# Mutating a minibinder against elongation factor 1-beta

Target, elongation factor 1-beta: MGNVAVTFKIMPESPDTNLDQIRNDISKKIEIKDYAIEPLAFGLKALRILVVVPDKSIENIENDIKAVNGISEVEVESSTLI

Starting binder: SELERKAADNAHAMRKVSENMAETRRQLAAARGDGEESARLSKKLRNLGILYGMFRRLYLNTLAQIAASN

Every structure and binding outcome described here came from computational prediction, and none was measured.

Candidate 1. The binder mutation K16Y was predicted to be unfavorable for binding. Lys16, on the binder's first helix, had rested against the target's last residue, Ile82, whereas the tyrosine variant could not be placed reliably. A rigid ring may have suited that spot less well than lysine's flexible chain, and the starting design was kept.

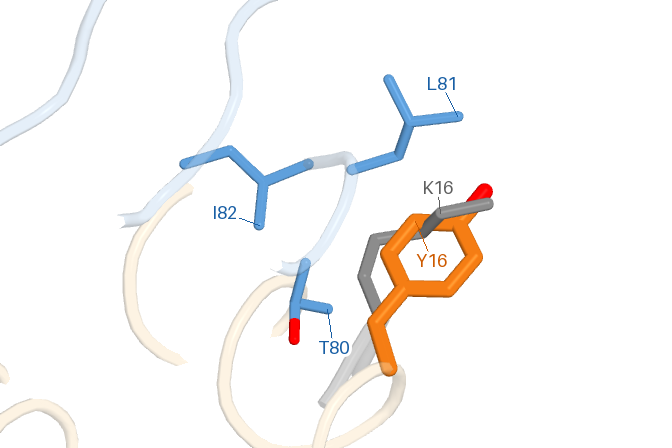
K16Y beside target Thr80, Leu81 and Ile82, with the old side chain in gray, the new one in orange and target residues in blue. Here and below, any dashes link polar atoms that lie close in one sampled model; some don't hold up in repeat predictions, and the text doesn't count them.

Candidate 2. Predicted affinity after M54K was reduced. Met54, on the second helix, had lain across the target's strand residues Asp34, Tyr35, Arg48 and Leu50, and with lysine no dependable binding arrangement emerged. A positive charge was probably costly beside the target's nonpolar Leu50 and positive Arg48, so methionine stayed.

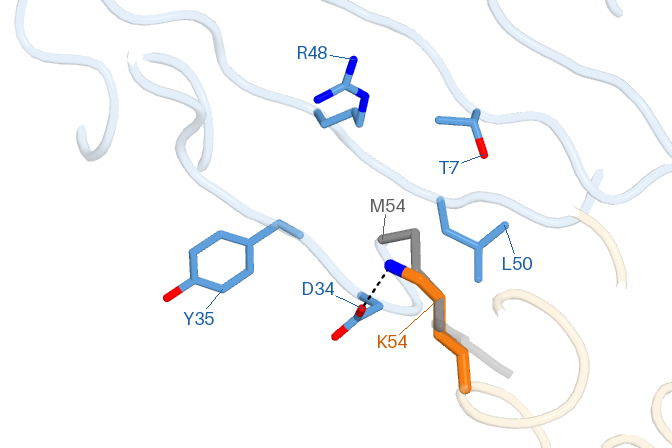
M54K with target Asp34, Tyr35, Arg48 and Leu50.

Candidate 3. For G53Y/F55Y, both on the second helix, the computed verdict was beneficial. Position 53 made no lasting target contact before or after. Tyr55 kept phenylalanine's contacts with target Ala5 and Leu50 but lost Val52, and binder Ala13 lost its packing against target Ile82. The contacts did not explain the gain, and neither mutation could be credited alone. This became the best design so far.

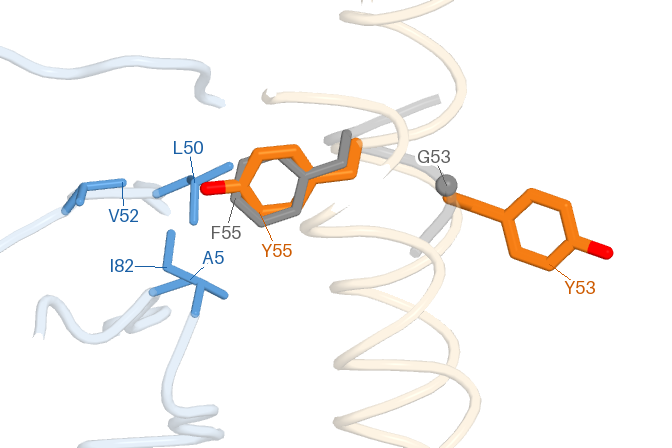
G53Y/F55Y with target Ala5, Leu50, Val52 and Ile82.

Candidate 4. V17I/Y55F was modelled as strongly unfavorable for binding. Phe55 regained target Val52 and binder Ala13 returned to target Ile82. However, Ile17 on the first helix only grazed target Thr80, where valine had packed, and binder Leu51 lost target Thr7. The larger isoleucine may have shifted how the helices sat, although the two mutations were not separated. Neither was kept.

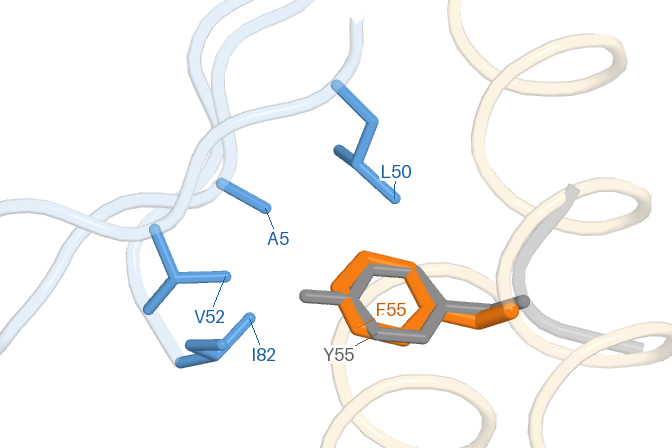
Y55F with target Ala5, Leu50, Val52 and Ile82.

Candidate 5. Expected affinity after K16Q/I50V fell sharply. Lys16 had leaned on target Ile82, and Ile50, on the second helix, on target Arg48; the variant's position on the target was uncertain. Both replacements offered less hydrocarbon surface, which may have loosened both helices at once. The pair was dropped.

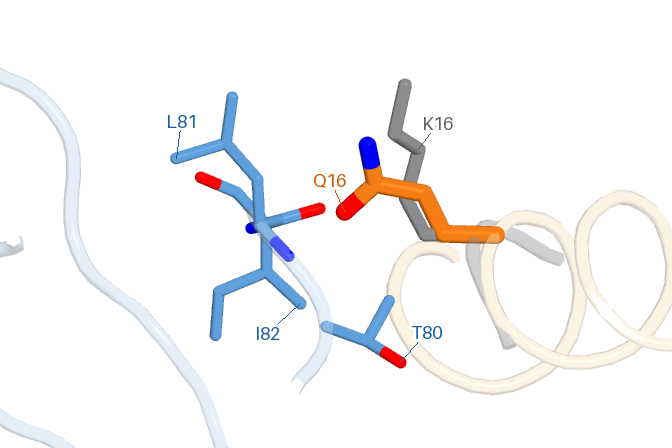
K16Q, overlaid on the earlier design's pose, with target Thr80, Leu81 and Ile82.

Candidate 6. The prediction for I50M/M54I was highly detrimental. Ile50 had touched target Arg48 and Met54 had spanned target Asp34, Tyr35, Arg48 and Leu50, but exchanging them left no trustworthy model of the complex. Since the composition was unchanged, shape probably mattered: isoleucine branches near the backbone and lacks methionine's reach. Candidate 3 remained the best design so far.

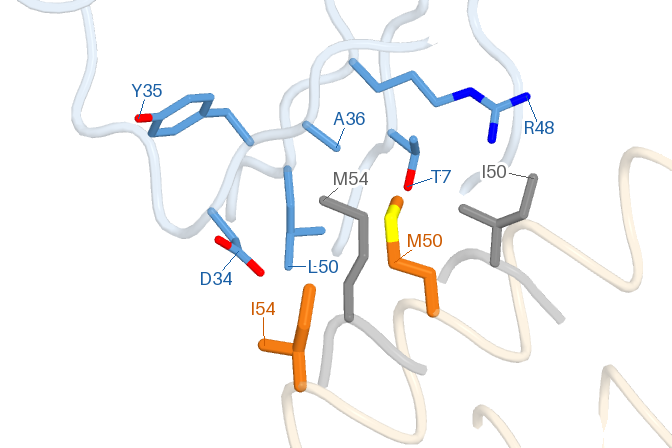
I50M/M54I with target Asp34, Tyr35, Ala36, Arg48 and Leu50.

Candidate 7. L51Q was predicted to favor binding. Leu51, on the second helix, had packed against target Ala5, Thr7 and Leu50. Glutamine still packed against Ala5 and Leu50, reached Ser78, and hydrogen-bonded to Thr7, Thr80 and the backbone of Ala5. Elsewhere, binder His12 met target Ile82, binder Asn20 bonded to the backbone of target Ser79, and the backbone of binder Asn47 bonded to target Ser78. The amide likely satisfied polar groups that leucine could only cover. The mutation was carried forward.

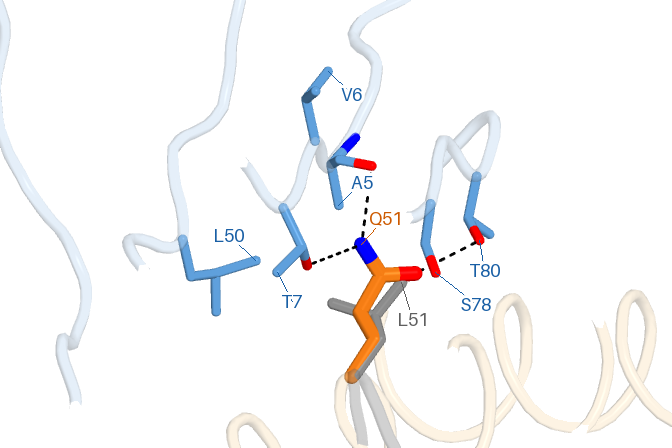
L51Q with target Ala5, Thr7, Leu50, Ser78 and Thr80.

Candidate 8. Computed affinity after K16L/Q51M was greatly reduced. Lys16 had contacted target Ile82, and Gln51 had bonded to target Ala5, Thr7 and Thr80; the variant had no reliable placement. Methionine resembles glutamine in length but cannot reproduce its hydrogen bonds, a plausible cause, though Leu16 may have contributed. Both mutations were discarded.

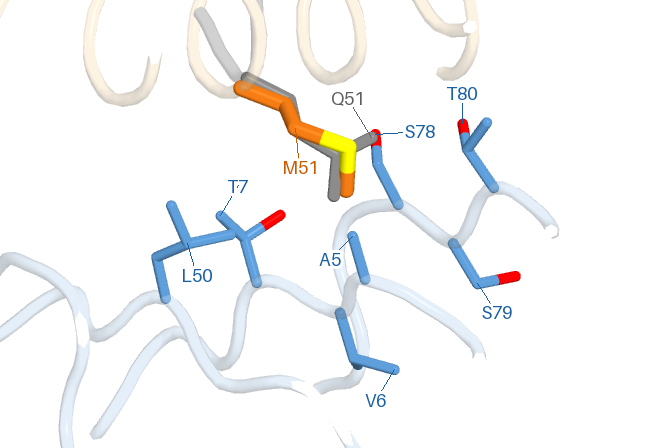
Q51M with target Ala5, Thr7, Leu50, Ser78 and Thr80.

Candidate 9. For N47S/M54R, the modelled verdict was severely detrimental. Asn47, on the second helix, had engaged target Glu77 and Ser78, while Met54 had covered the patch around target Arg48 and Leu50. No convincing complex was found afterward. Serine may have been too short, and arginine, like lysine earlier, brought positive charge to position 54. Candidate 7 stayed the best design so far.

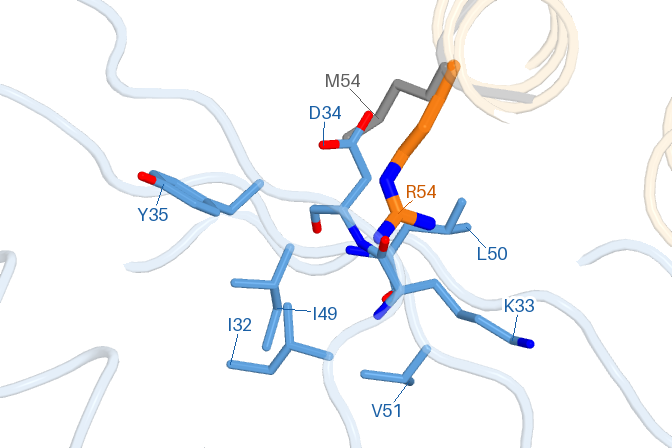
M54R, overlaid on the earlier design's pose, with target Lys33, Asp34, Tyr35 and Leu50.

Candidate 10. N10Y/Y55F was computed to be favorable for binding. Asn10, on the first helix, had no stable target contact, and tyrosine there just brushed target Lys33. Phe55 kept target Ala5 and Leu50 and added Val52, a nonpolar cluster that plausibly suited a ring without a hydroxyl. Y55F had also been part of the much poorer candidate 4, so its partner mutation or the surrounding sequence evidently mattered. Both mutations entered the best design so far.

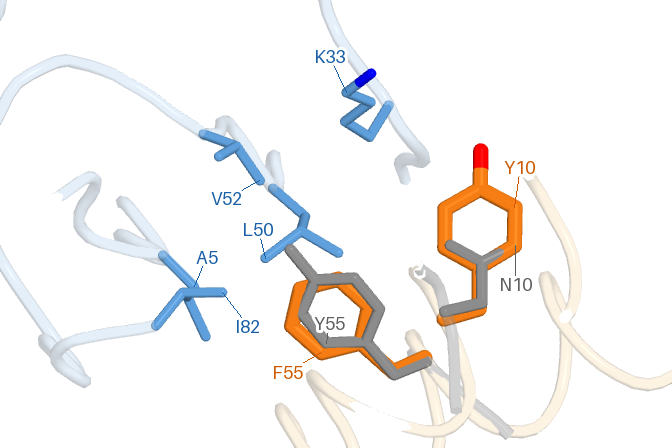
N10Y/Y55F with target Ala5, Lys33, Leu50 and Val52.

Candidate 11. Predicted affinity after A13L dropped steeply. Ala13, on the first helix, had scarcely reached target Ile82, and leucine packed against it. In exchange, binder His12 lost Ile82 and binder Gln51 lost target Leu50. The extra bulk seemed to win one local contact by disturbing the wider fit, and alanine was retained.

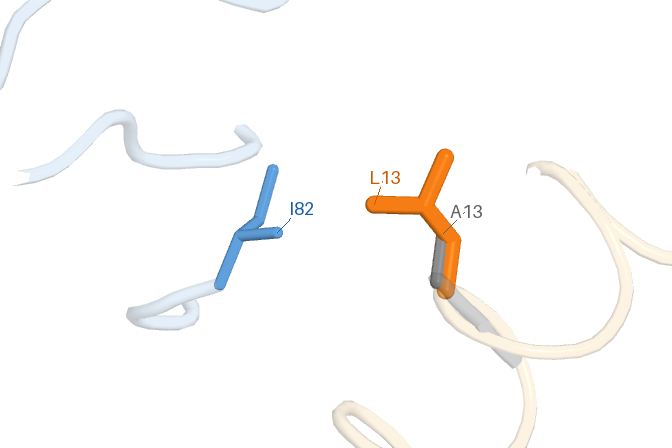
A13L with target Ile82.

Candidate 12. K16I/N20Y, both on the first helix, was expected to be unfavorable for binding. Ile16 preserved the contact with target Ile82, although binder His12 lost it. Asn20 had hydrogen-bonded to target Thr80 and the Ser79 backbone; tyrosine instead lay against Thr80 and bonded to the target's Leu81 backbone. The small amide may have matched this strand better, but its effect was not isolated. Neither mutation was adopted.

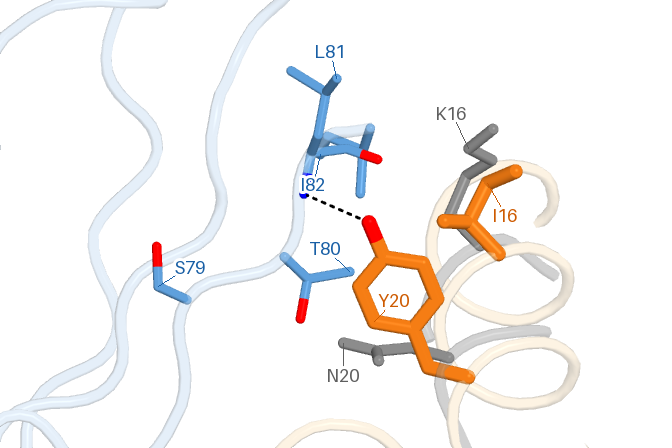
K16I/N20Y with target Ser79, Thr80, Leu81 and Ile82.

Candidate 13. M54L/F55Q came out as very detrimental in the prediction. Met54 and Phe55 had shared target Leu50, with methionine extending to Asp34, Tyr35 and Arg48 and the ring to Ala5 and Val52. The variant could not be positioned with confidence. Shortening one side chain and making the other polar probably weakened this hydrophobic center, and the pair was set aside.

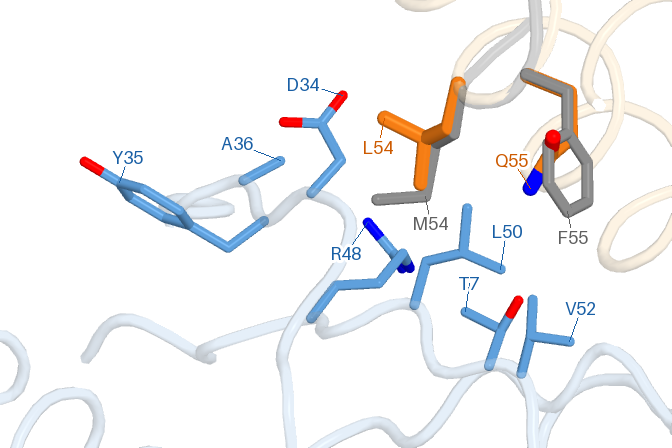
M54L/F55Q, overlaid on the earlier design's pose, with target Asp34, Tyr35, Arg48, Leu50 and Val52.

Candidate 14. Modelled affinity after F55K was far lower. Phenylalanine had covered target Ala5, Leu50 and Val52, and with lysine the binding arrangement became uncertain. None of those target side chains could compensate a buried charge, so this single mutation suggested a need for nonpolar surface at position 55. Phenylalanine stayed.

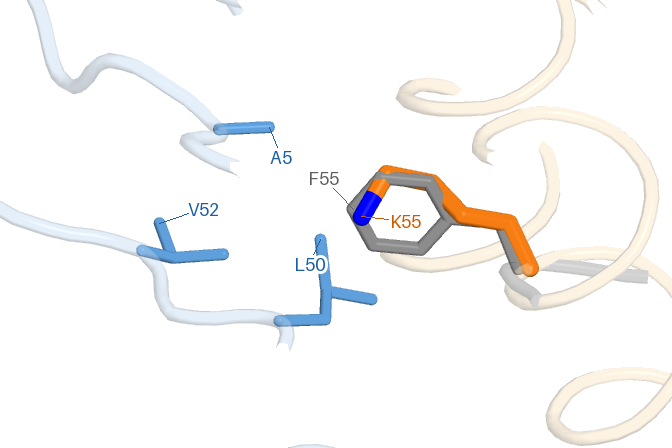
F55K, overlaid on the earlier design's pose, with target Ala5, Leu50 and Val52.

Candidate 15. N20D/L48E was predicted to be highly unfavorable for binding. Asp20 lost asparagine's hydrogen bonds to target Ser79 and Thr80, perhaps because a carboxylate has no hydrogen to donate. Leu48, on the second helix, had skimmed target Ser78 and Thr80, and glutamate skimmed only Ser78. Binder Asn47 also lost its backbone bond to Ser78, and binder Phe55 lost target Val52. Two acids were probably hard to accommodate along this uncharged stretch, and neither was kept.

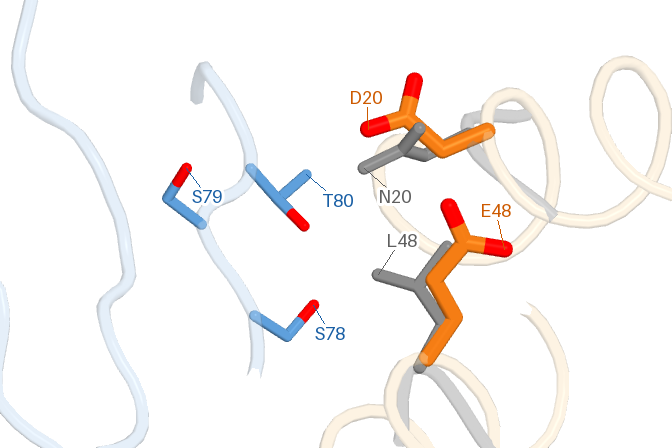
N20D/L48E with target Ser78, Ser79 and Thr80.

Candidate 16. For Y10E/L58Y, the computed verdict was strongly detrimental. Glu10 formed no persistent contact, even though tyrosine had brushed the target's positive Lys33. Leu58, on the second helix, had packed against target Lys33 and Asp34, but Tyr58 held only Lys33. Binder Ala13 and Met54 gained target Ile82 and Ile49, respectively, while binder His12 and Phe55 lost Ile82 and Val52. These scattered changes suggested a shifted fit, and the pair was rejected.

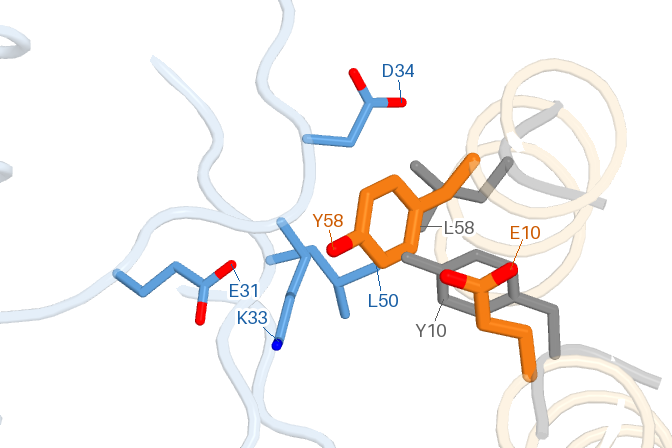
Y10E/L58Y with target Glu31, Lys33, Asp34 and Leu50.

The best design overall was candidate 10, which was predicted to bind far better than the start. It carried N10Y/L51Q/G53Y, with position 55 back at its original phenylalanine.

Final binder: SELERKAADYAHAMRKVSENMAETRRQLAAARGDGEESARLSKKLRNLGIQYYMFRRLYLNTLAQIAASN

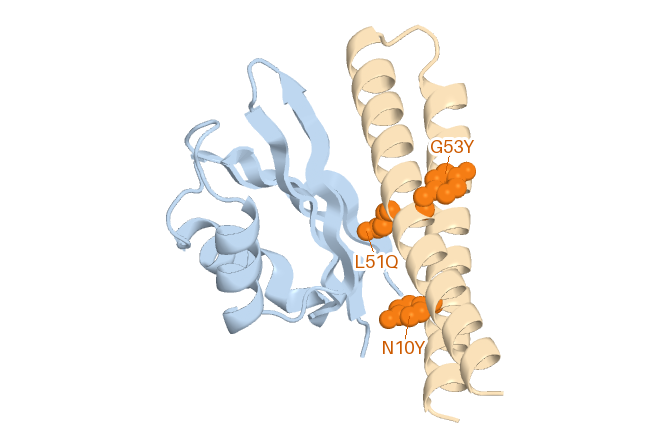
The whole final complex, with the target in pale blue, the binder in pale orange and the side chains that differ from the start as orange spheres.

The predictions favored a second helix that laid both nonpolar and hydrogen-bonding side chains across the target's strands. Its center was a flexible methionine at 54 over target Asp34, Tyr35, Arg48 and Leu50, an aromatic ring at 55 over target Ala5 and Leu50, and a glutamine at 51 bonding to target Ala5, Thr7 and Thr80. That glutamine was the only gain traced to a single mutation. Around it, binder Asn47, Ile50 and Leu58 met target Glu77, Arg48 and the Lys33 and Asp34 pair, respectively. Salt bridges from binder Lys43 to target Glu75 and binder Arg57 to target Asp34 were present but never tested.

On the first helix, the predictions favored a small residue at 13, lysine at 16, valine at 17 and a neutral amide at 20, alongside target Ser79 to Ile82. They disfavored positive charge at 54 or 55, leucine's bulk at 13 and tyrosine at 16. On the weaker evidence of paired mutations, they also argued against branched side chains at 54, acids at 20 and 48, and tyrosine at 58.